# Minibinder designs against a Pedobacter IS110 family transposase

Target, an IS110 family transposase from Pedobacter: MKRWNVILGVDVSKLTLDVSSAFRGIHLQINNNRQGFAFFMKWCKNHRLDLQSTLVVMEHTGGYEHQFCQFCESINVDYLRVSGLEIKNSMGIVRGKTDKDDSYRISKYGEQRVDELIPSPRLNQ

Starting binder: SHAPFIRFLRSIPPTPEGIREIIELADIYLLDDDDSPEAVERFRDDLREIAAAAEAQGEASARLLDDFLARQ

Structure prediction before any mutation:
């Protein structure tokens, strides 16, 4: 019995987040702030995503991912931070260089490994 | 349900600035027509509880949220 029915791949930048589910063929770009996180919640509701069975997979970006990690913790959603090298080694060379394409690739990384993934520890407390 | 979104709102300090932000975030999240009357009232009750917590931190914060609820 798999733990997650939804894998969201998140490409993190200083000002924006791109969120994708490759399996569902859906995508959203939001601002990397609480206003954007409210749009994310509305998007999840509109697509009927079950957050209790969701794993958010994102790439380390040297700190820009911390706001979204704290947000996920506040709503009790599991997340996994992976190195860009690990994603590159597992997926190979991919044409297309948009943030949307990156979030899609991260989503596929997680979907292909859904039975193996272990969430990252919480940042604080 | 709206419980995860309410948990997100409760993570924001109930200072006057925090309450203004909670109001903005609630506006973004606004309930659609498909919501049952019970779900809408439960969402409003949860916001009233946040307003009550804001009173413990300061009267101005609670008034901001009360004004928002009155306009909805």
């Amino acid at each position: 019995m798999k733990r997650w029915n939804v894998i969201l791949g998140v490409d993190v930048s200083k000002l924006t987040l791109d969120v994708s589910s490759a399996f569902r063929g859906i995508h959203l770009q939001i601002n990397n702030n609480r206003q954007g996180f409210a749009f994310f919640m509305k998007w999840c509701k509109n697509h009927r995503l079950d957050l209790q069975s969701t794993l958010v997979v994102m790439e380390h970006t040297g700190g820009y991912e911390h706001q979204f990690c704290q947000f996920c913790e506040s709503i009790n959603v599991d997340y996994l931070r992976v190195s860009g090298l690990e994603i590159k080694n597992s997926m190979g060379i991919v044409r297309g260089k948009t943030d949307k394409d990156d979030s899609y690739r991260i989503s596929k990384y997680g979907e292909q490994r859904v039975d193996e993934l272990i969430p990252s520890p919480r940042l604080n407390q | 349900s709206h419980a995860p979104f309410i948990r997100f709102l409760r993570s924001i300090p109930p200072t006057p600035e925090g309450i203004r932000e909670i109001i903005e975030l609630a506006d973004i999240y606004l309930l659609d027509d498909d919501d049952s009357p019970e779900a809408v009232e439960r969402f409003r009750d949860d916001l009233r509880e946040i307003a009550a917590a804001a009173e413990a931190q300061g009267e101005a914060s609670a008034r901001l949220l009360d004004d928002f609820l009155a306009r909805q």

All structures and binding effects reported here were computed, not measured.

## Design 1: E21L/I28A

Our calculations indicated that E21L/I28A strongly disfavored complex formation relative to the starting binder, which remained the baseline. No reliable binding mode emerged. In the binder's second helix, E21 had formed a salt bridge with target R34, and I28 had rested against target Q35, A38 and F39. Losing the charge, the nonpolar bulk or both could explain the result.

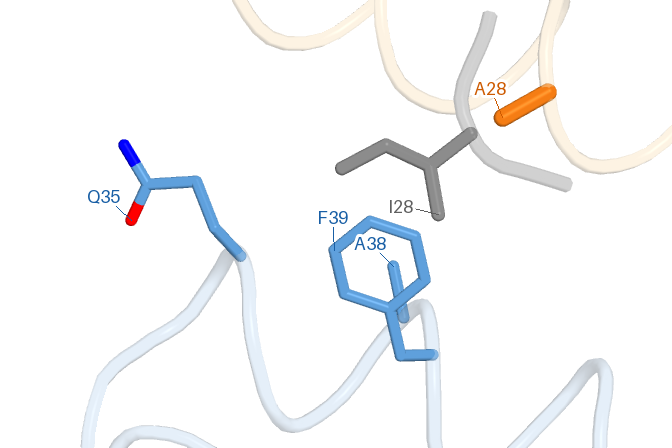
Binder mutation I28A near target Q35, A38 and F39, with the old side chain gray, the new one orange and target residues blue. The close-ups each come from a single predicted structure, whose polar contacts are dashed; the discussion ignores those that don't recur across predictions.

## Design 2: R7E/F8K/L31R

Modeling suggested that R7E/F8K/L31R greatly loosened binding, and the binder could not be placed with confidence. F8, in its first helix, had lain against target R34, F37 and F71, whereas R7 only grazed target S74 and I75 and loop residue L31 had no consistent partner. Putting a charged lysine beside an arginine and aromatic rings seemed the likeliest cause.

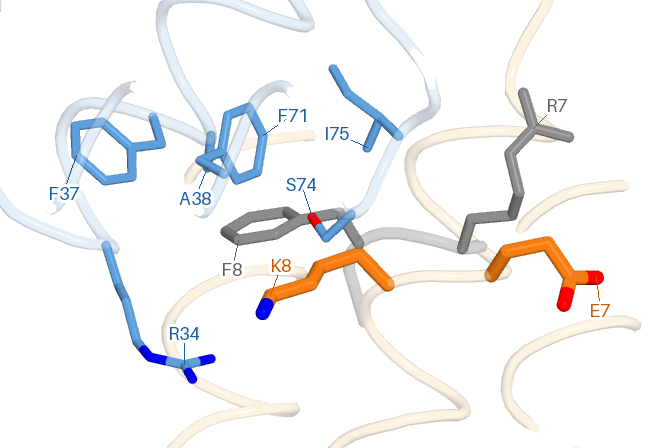
Binder mutations F8K and R7E with target R34, F37, F71, S74 and I75.

## Design 3: R7W/E21Y/Y29D

If R7W/E21Y/Y29D were made, binding would probably be severely compromised. The model gave no dependable complex. Binder Y29, at the end of the second helix, had covered target M41, K42 and K45. Aspartate might complement lysine's charge, but it offers little surface for methionine or the lysines' hydrocarbon stems. E21Y also removed the charge paired with target R34, so the cause remained ambiguous.

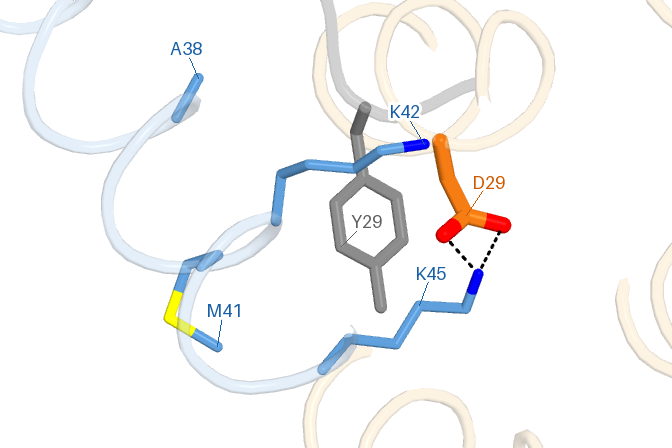
Binder mutation Y29D with target A38, M41, K42 and K45.

## Design 4: Y29F/L31A

With Y29F/L31A, predicted binding was essentially unaffected, and the baseline was kept. Binder F29 covered target M41, K42 and K45 as tyrosine had, though the backbone hydrogen bond to K45 disappeared. The backbone of binder A31 bonded to target K42, and binder F8 reached target M41. The ring at position 29 apparently mattered more than its hydroxyl.

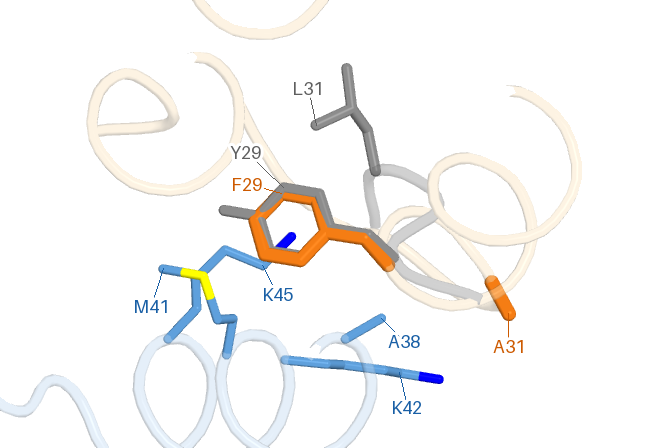
Binder mutations Y29F and L31A with target M41, K42 and K45.

## Design 5: P4V/F8I/L25W

Through P4V/F8I/L25W, the binder's computed affinity fell sharply. In its first helix, position 4 traded target L51 for M41 and I75, while I8 kept target F71 and reached M41 and I75 but left R34 and F37. W25, in the second helix, added target F37 and F71 to leucine's partners, R34 and A38. Binder E24 gained a hydrogen bond to target Q35, but binder F5, I12 and I28 lost target A38, R34 and Q35, respectively. Tryptophan may have intruded on the site that F8 had filled, disturbing the surrounding fit.

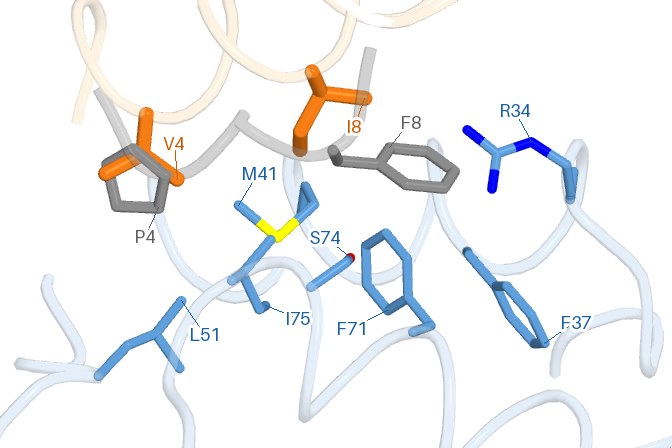
Binder mutations F8I and P4V with target R34, F37, M41, L51, F71 and I75.

## Design 6: L25Q/I28V

The calculations indicated that L25Q/I28V heavily disfavored the complex, leaving no credible pose. These binder positions, a helical turn apart, had together covered target R34, Q35, A38 and F39. Making one polar and shortening the other probably weakened a shared nonpolar patch around target A38.

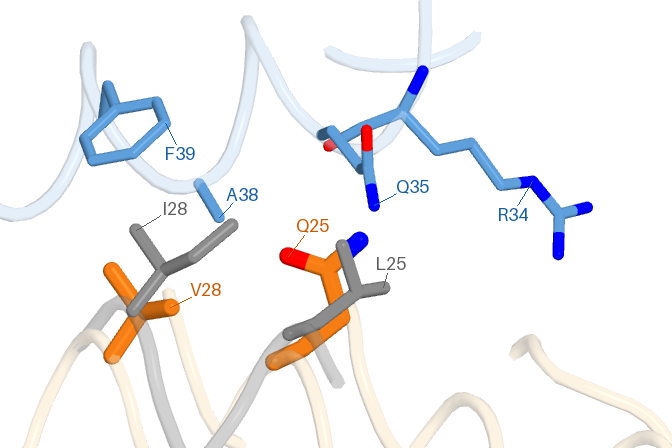
Binder mutations L25Q and I28V with target R34, Q35, A38 and F39.

## Design 7: F8Q/D32S

The model suggested much looser binding for F8Q/D32S and settled on no trustworthy arrangement. Binder D32, in a loop, had only brushed target N46. The more plausible loss was binder F8, since a polar amide is a poor substitute for a ring beside target F37 and F71.

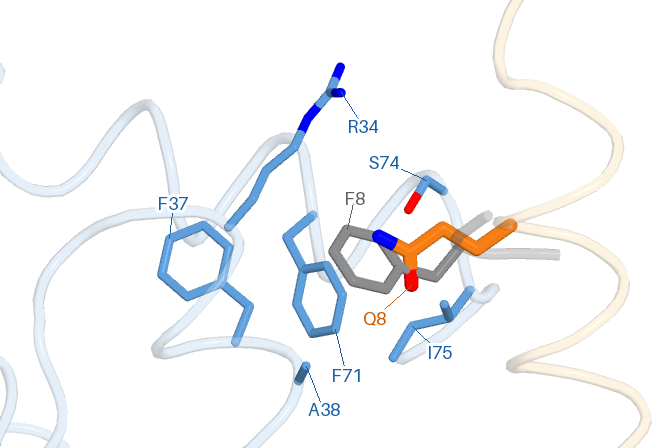
Binder mutation F8Q with target R34, F37 and F71.

## Design 8: P4V/F5T/F8L

Were P4V/F5T/F8L introduced, binding would be expected to suffer badly. The binder's position was uncertain. All these mutations lay in its first helix, where P4 had met target L51 and F5 had met target A38 and M41. Leucine kept position 8 hydrophobic, but removing both phenylalanine rings may have left the helix too little surface to anchor it.

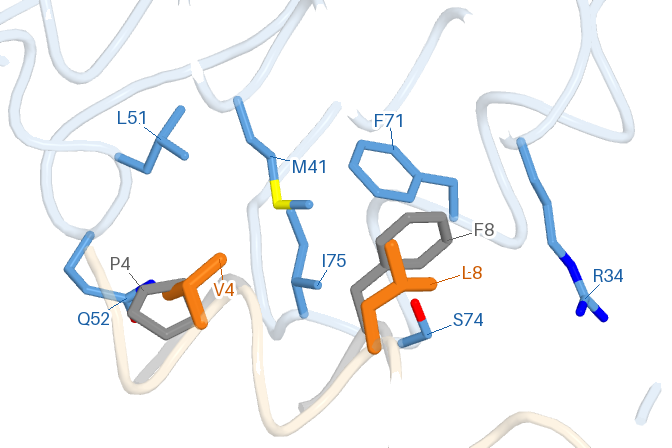
Binder mutations F8L and P4V with target R34, M41, L51 and F71.

## Design 9: P4A/L25F/R63E

For P4A/L25F/R63E, predicted binding improved, and this design became the baseline. Binder F25 retained target R34 and A38 and added Q35. Binder A4 only skimmed target M41, L51 and I75, and position 63, in the fourth helix, stayed out of regular contact.

Nearby, binder R7 settled against target I75, F8 reached target A38, and E24 formed a hydrogen bond to target Q35. Binder E21 kept its salt bridge to target R34 but lay less closely against it, and I28 left target Q35. A ring at position 25 plausibly filled the surface better than leucine, although no mutation could be credited alone.

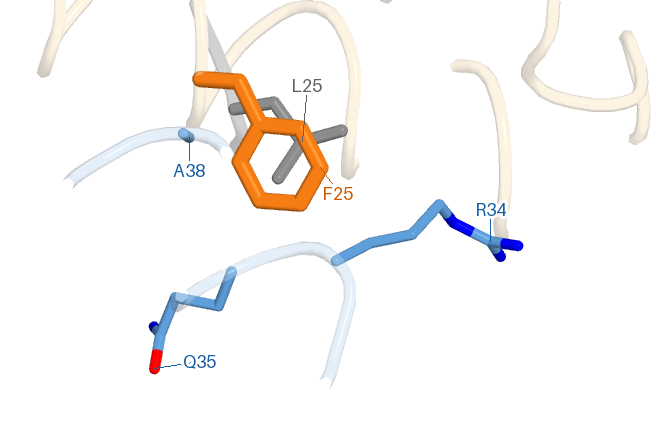
Binder mutation L25F with target R34, Q35 and A38.

## Design 10: F5L/E24R/I28S

Modifying the new baseline with F5L/E24R/I28S lowered its modeled affinity drastically, with no convincing complex. Binder F5 had touched target A38 and M41, E24 had hydrogen-bonded to target Q35, and I28 had met target F39. The mutations shrank the nonpolar side chains and reversed a charge near target R34, any of which could have contributed.

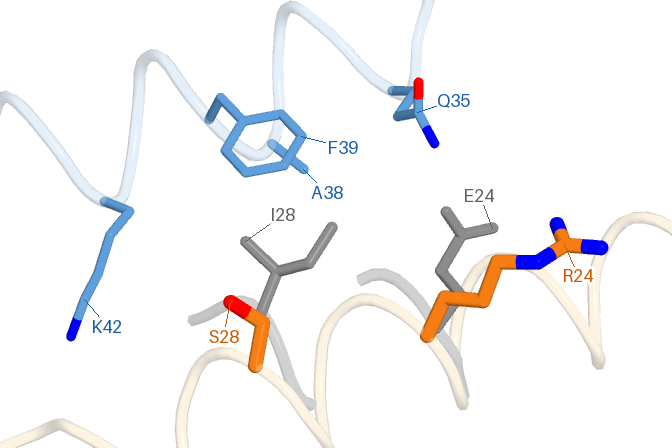
Binder mutations I28S and E24R, laid onto the earlier design's pose, with target Q35, A38, F39 and K42.

## Design 11: E21L/F25L/I28A

Our calculations showed E21L/F25L/I28A strongly disfavoring association, without a reliable pose. The binder's second helix lost the charge facing target R34, the ring across target R34, Q35 and A38, and most of the side chain facing target F39. Leucine at position 25 had been compatible with the starting complex, so suspicion fell more on the mutations shared with design 1.

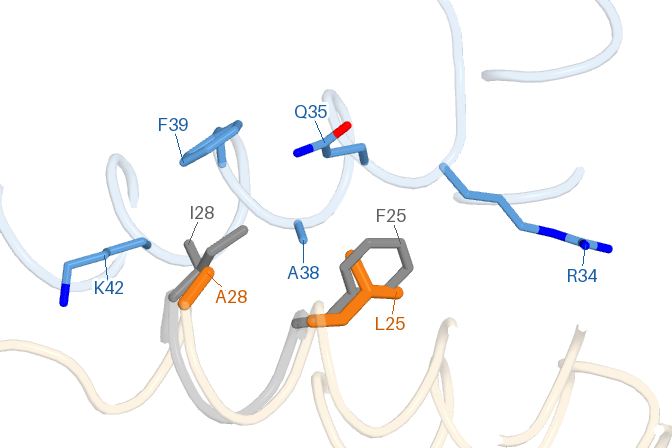
Binder mutations F25L and I28A with target R34, Q35, A38 and F39.

## Design 12: E21L/I28V/A60N

According to the model, E21L/I28V/A60N loosened binding greatly, and no well-defined complex formed. Binder A60, in the fourth helix, had no lasting target contact. Even with valine, a milder change than alanine opposite target F39, the binder did not withstand this combination. That pointed toward the lost salt bridge between binder E21 and target R34, though I28V had also appeared in design 6.

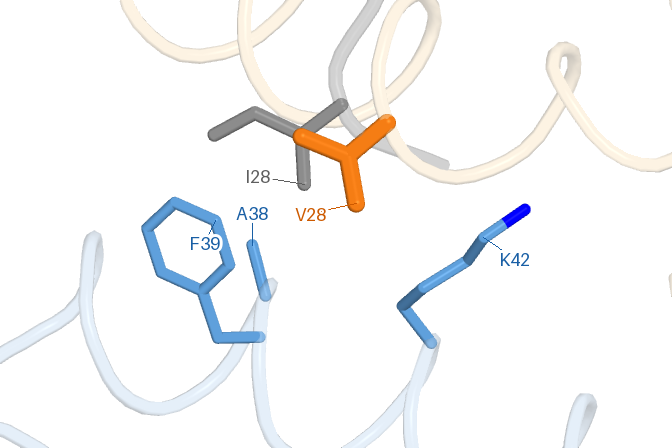
Binder mutation I28V with target A38, F39 and K42.

## Design 13: I28R/Y29E/L31R

If the binder carried I28R/Y29E/L31R, binding would probably be far weaker. Its modeled pose shifted. Binder R28 left target F39 and only grazed Q35, while E29 kept just a faint contact with target K45. Backbone hydrogen bonds from binder positions 29 and 31 vanished, and binder F5, R7 and F8 lost target A38, I75 and F37, respectively. Charged side chains seemed unable to replace the nonpolar surface at the end of the second helix.

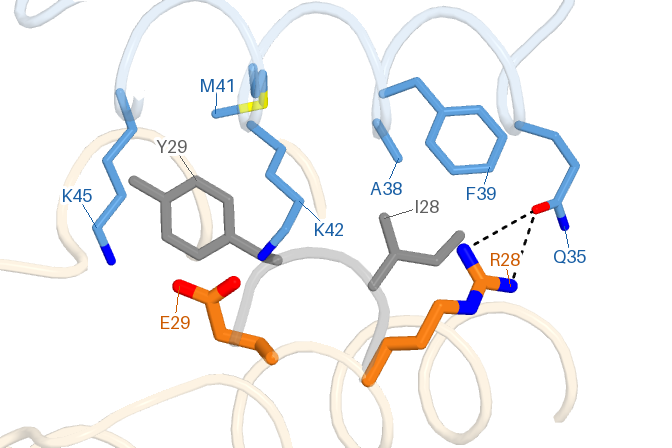
Binder mutations Y29E and I28R with target Q35, F39, M41, K42 and K45.

## Design 14: D27V/L30R

In the case of D27V/L30R, computed binding improved, and both mutations entered the baseline. Binder position 27, in the second helix, had no regular target contact before or after. In the following loop, R30 made a backbone hydrogen bond to target K42, which L30 had only brushed, while binder L31 lost its own bond to that residue.

Binder D32 replaced D33 in a salt bridge with target K45, and binder D34 paired with target R48. Binder H2 also reached target K45, although F5 left target A38. Since R30 bonded through its backbone, the benefit may have been indirect, with the acidic loop rearranging to meet the target's positive charges.

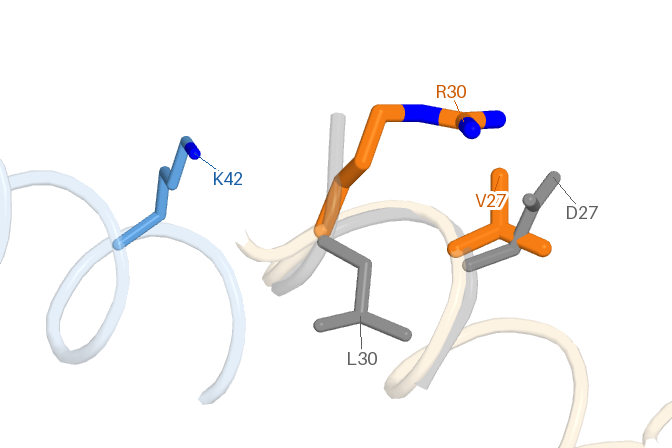
Binder mutations L30R and D27V with target K42.

## Design 15: A4P/Y29R

With A4P/Y29R, the binder's predicted affinity dropped steeply and its pose moved. Binder R29 lost target M41 and K42 and scarcely reached K45. Binder P4, F5 and F8 now met target S74, with F5 also touching I75, while binder H2, F5 and F8 lost target K45, M41 and F37, respectively. Proline had been accommodated at position 4 in the starting binder, so the likelier problem was replacing a ring with a positive charge beside target lysines.

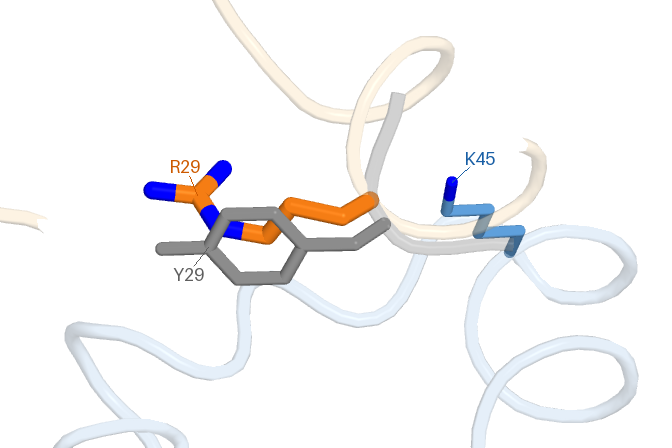
Binder mutation Y29R near target K45, with the old binder laid onto the new pose.

## Design 16: H2Q/R7W/F25H

The calculations indicated that H2Q/R7W/F25H strongly disfavored complex formation. Binder W7 still met target I75, H25 still met target R34, Q35 and A38, and F5 regained target A38. However, Q2, in the binder's N-terminal loop, left target K45, and the salt bridges from binder D32 and D34 to target K45 and R48 disappeared. Those losses may have contributed, as may histidine's greater polarity over target A38.

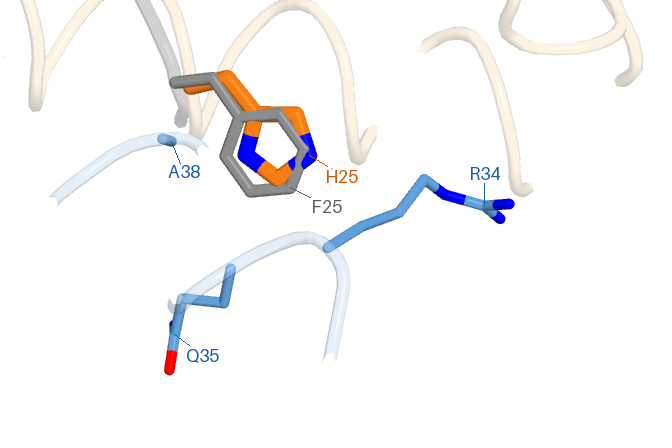
Binder mutation F25H with target R34, Q35 and A38.

## Final design and target preferences

Design 14 was the best overall. It carried P4A/L25F/D27V/L30R/R63E, had a confidently modeled interface and was predicted to bind far better than the starting binder.

Final binder: SHAAFIRFLRSIPPTPEGIREIIEFAVIYRLDDDDSPEAVERFRDDLREIAAAAEAQGEASAELLDDFLARQ

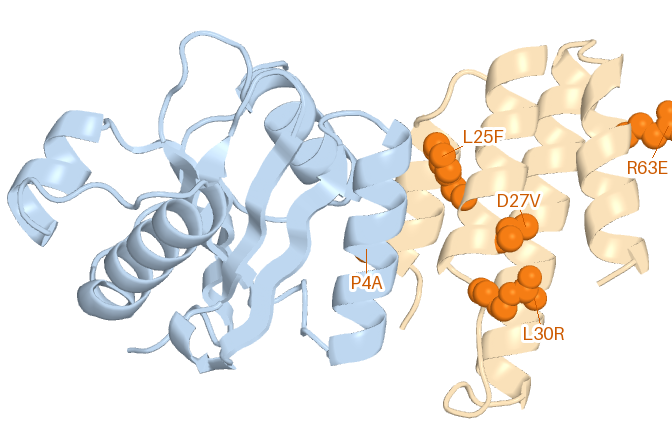
The whole final complex, with the target pale blue, the binder pale orange and side chains that differ from the start as orange spheres.

The predictions favored a nonpolar, largely aromatic binder surface along the target helix spanning R34 to K45. On the binder's first helix, this meant F5 against target M41 and F8 against target R34, F37, A38 and F71. On the second, it meant F25 over target R34, Q35 and A38, I28 against target A38 and F39, and tyrosine or phenylalanine at position 29 across target M41, K42 and K45.

Around that core, the models favored acidic binder residues: E21 for target R34, E24 for target Q35, D32 and D35 for target K45, and D34 for target R48. Binder positions 29 and 30 added backbone hydrogen bonds to target K42, while binder H2, R7 and I12 touched target K45, I75 and R34, respectively.

The predictions argued against smaller or polar side chains at binder positions 5, 8 and 28, charges at 29, and removal of the acid at 21. At position 25, designs with glutamine, histidine or tryptophan all fared poorly. Every design combined mutations, so these preferences were inferred from patterns across designs and were not established for any single substitution.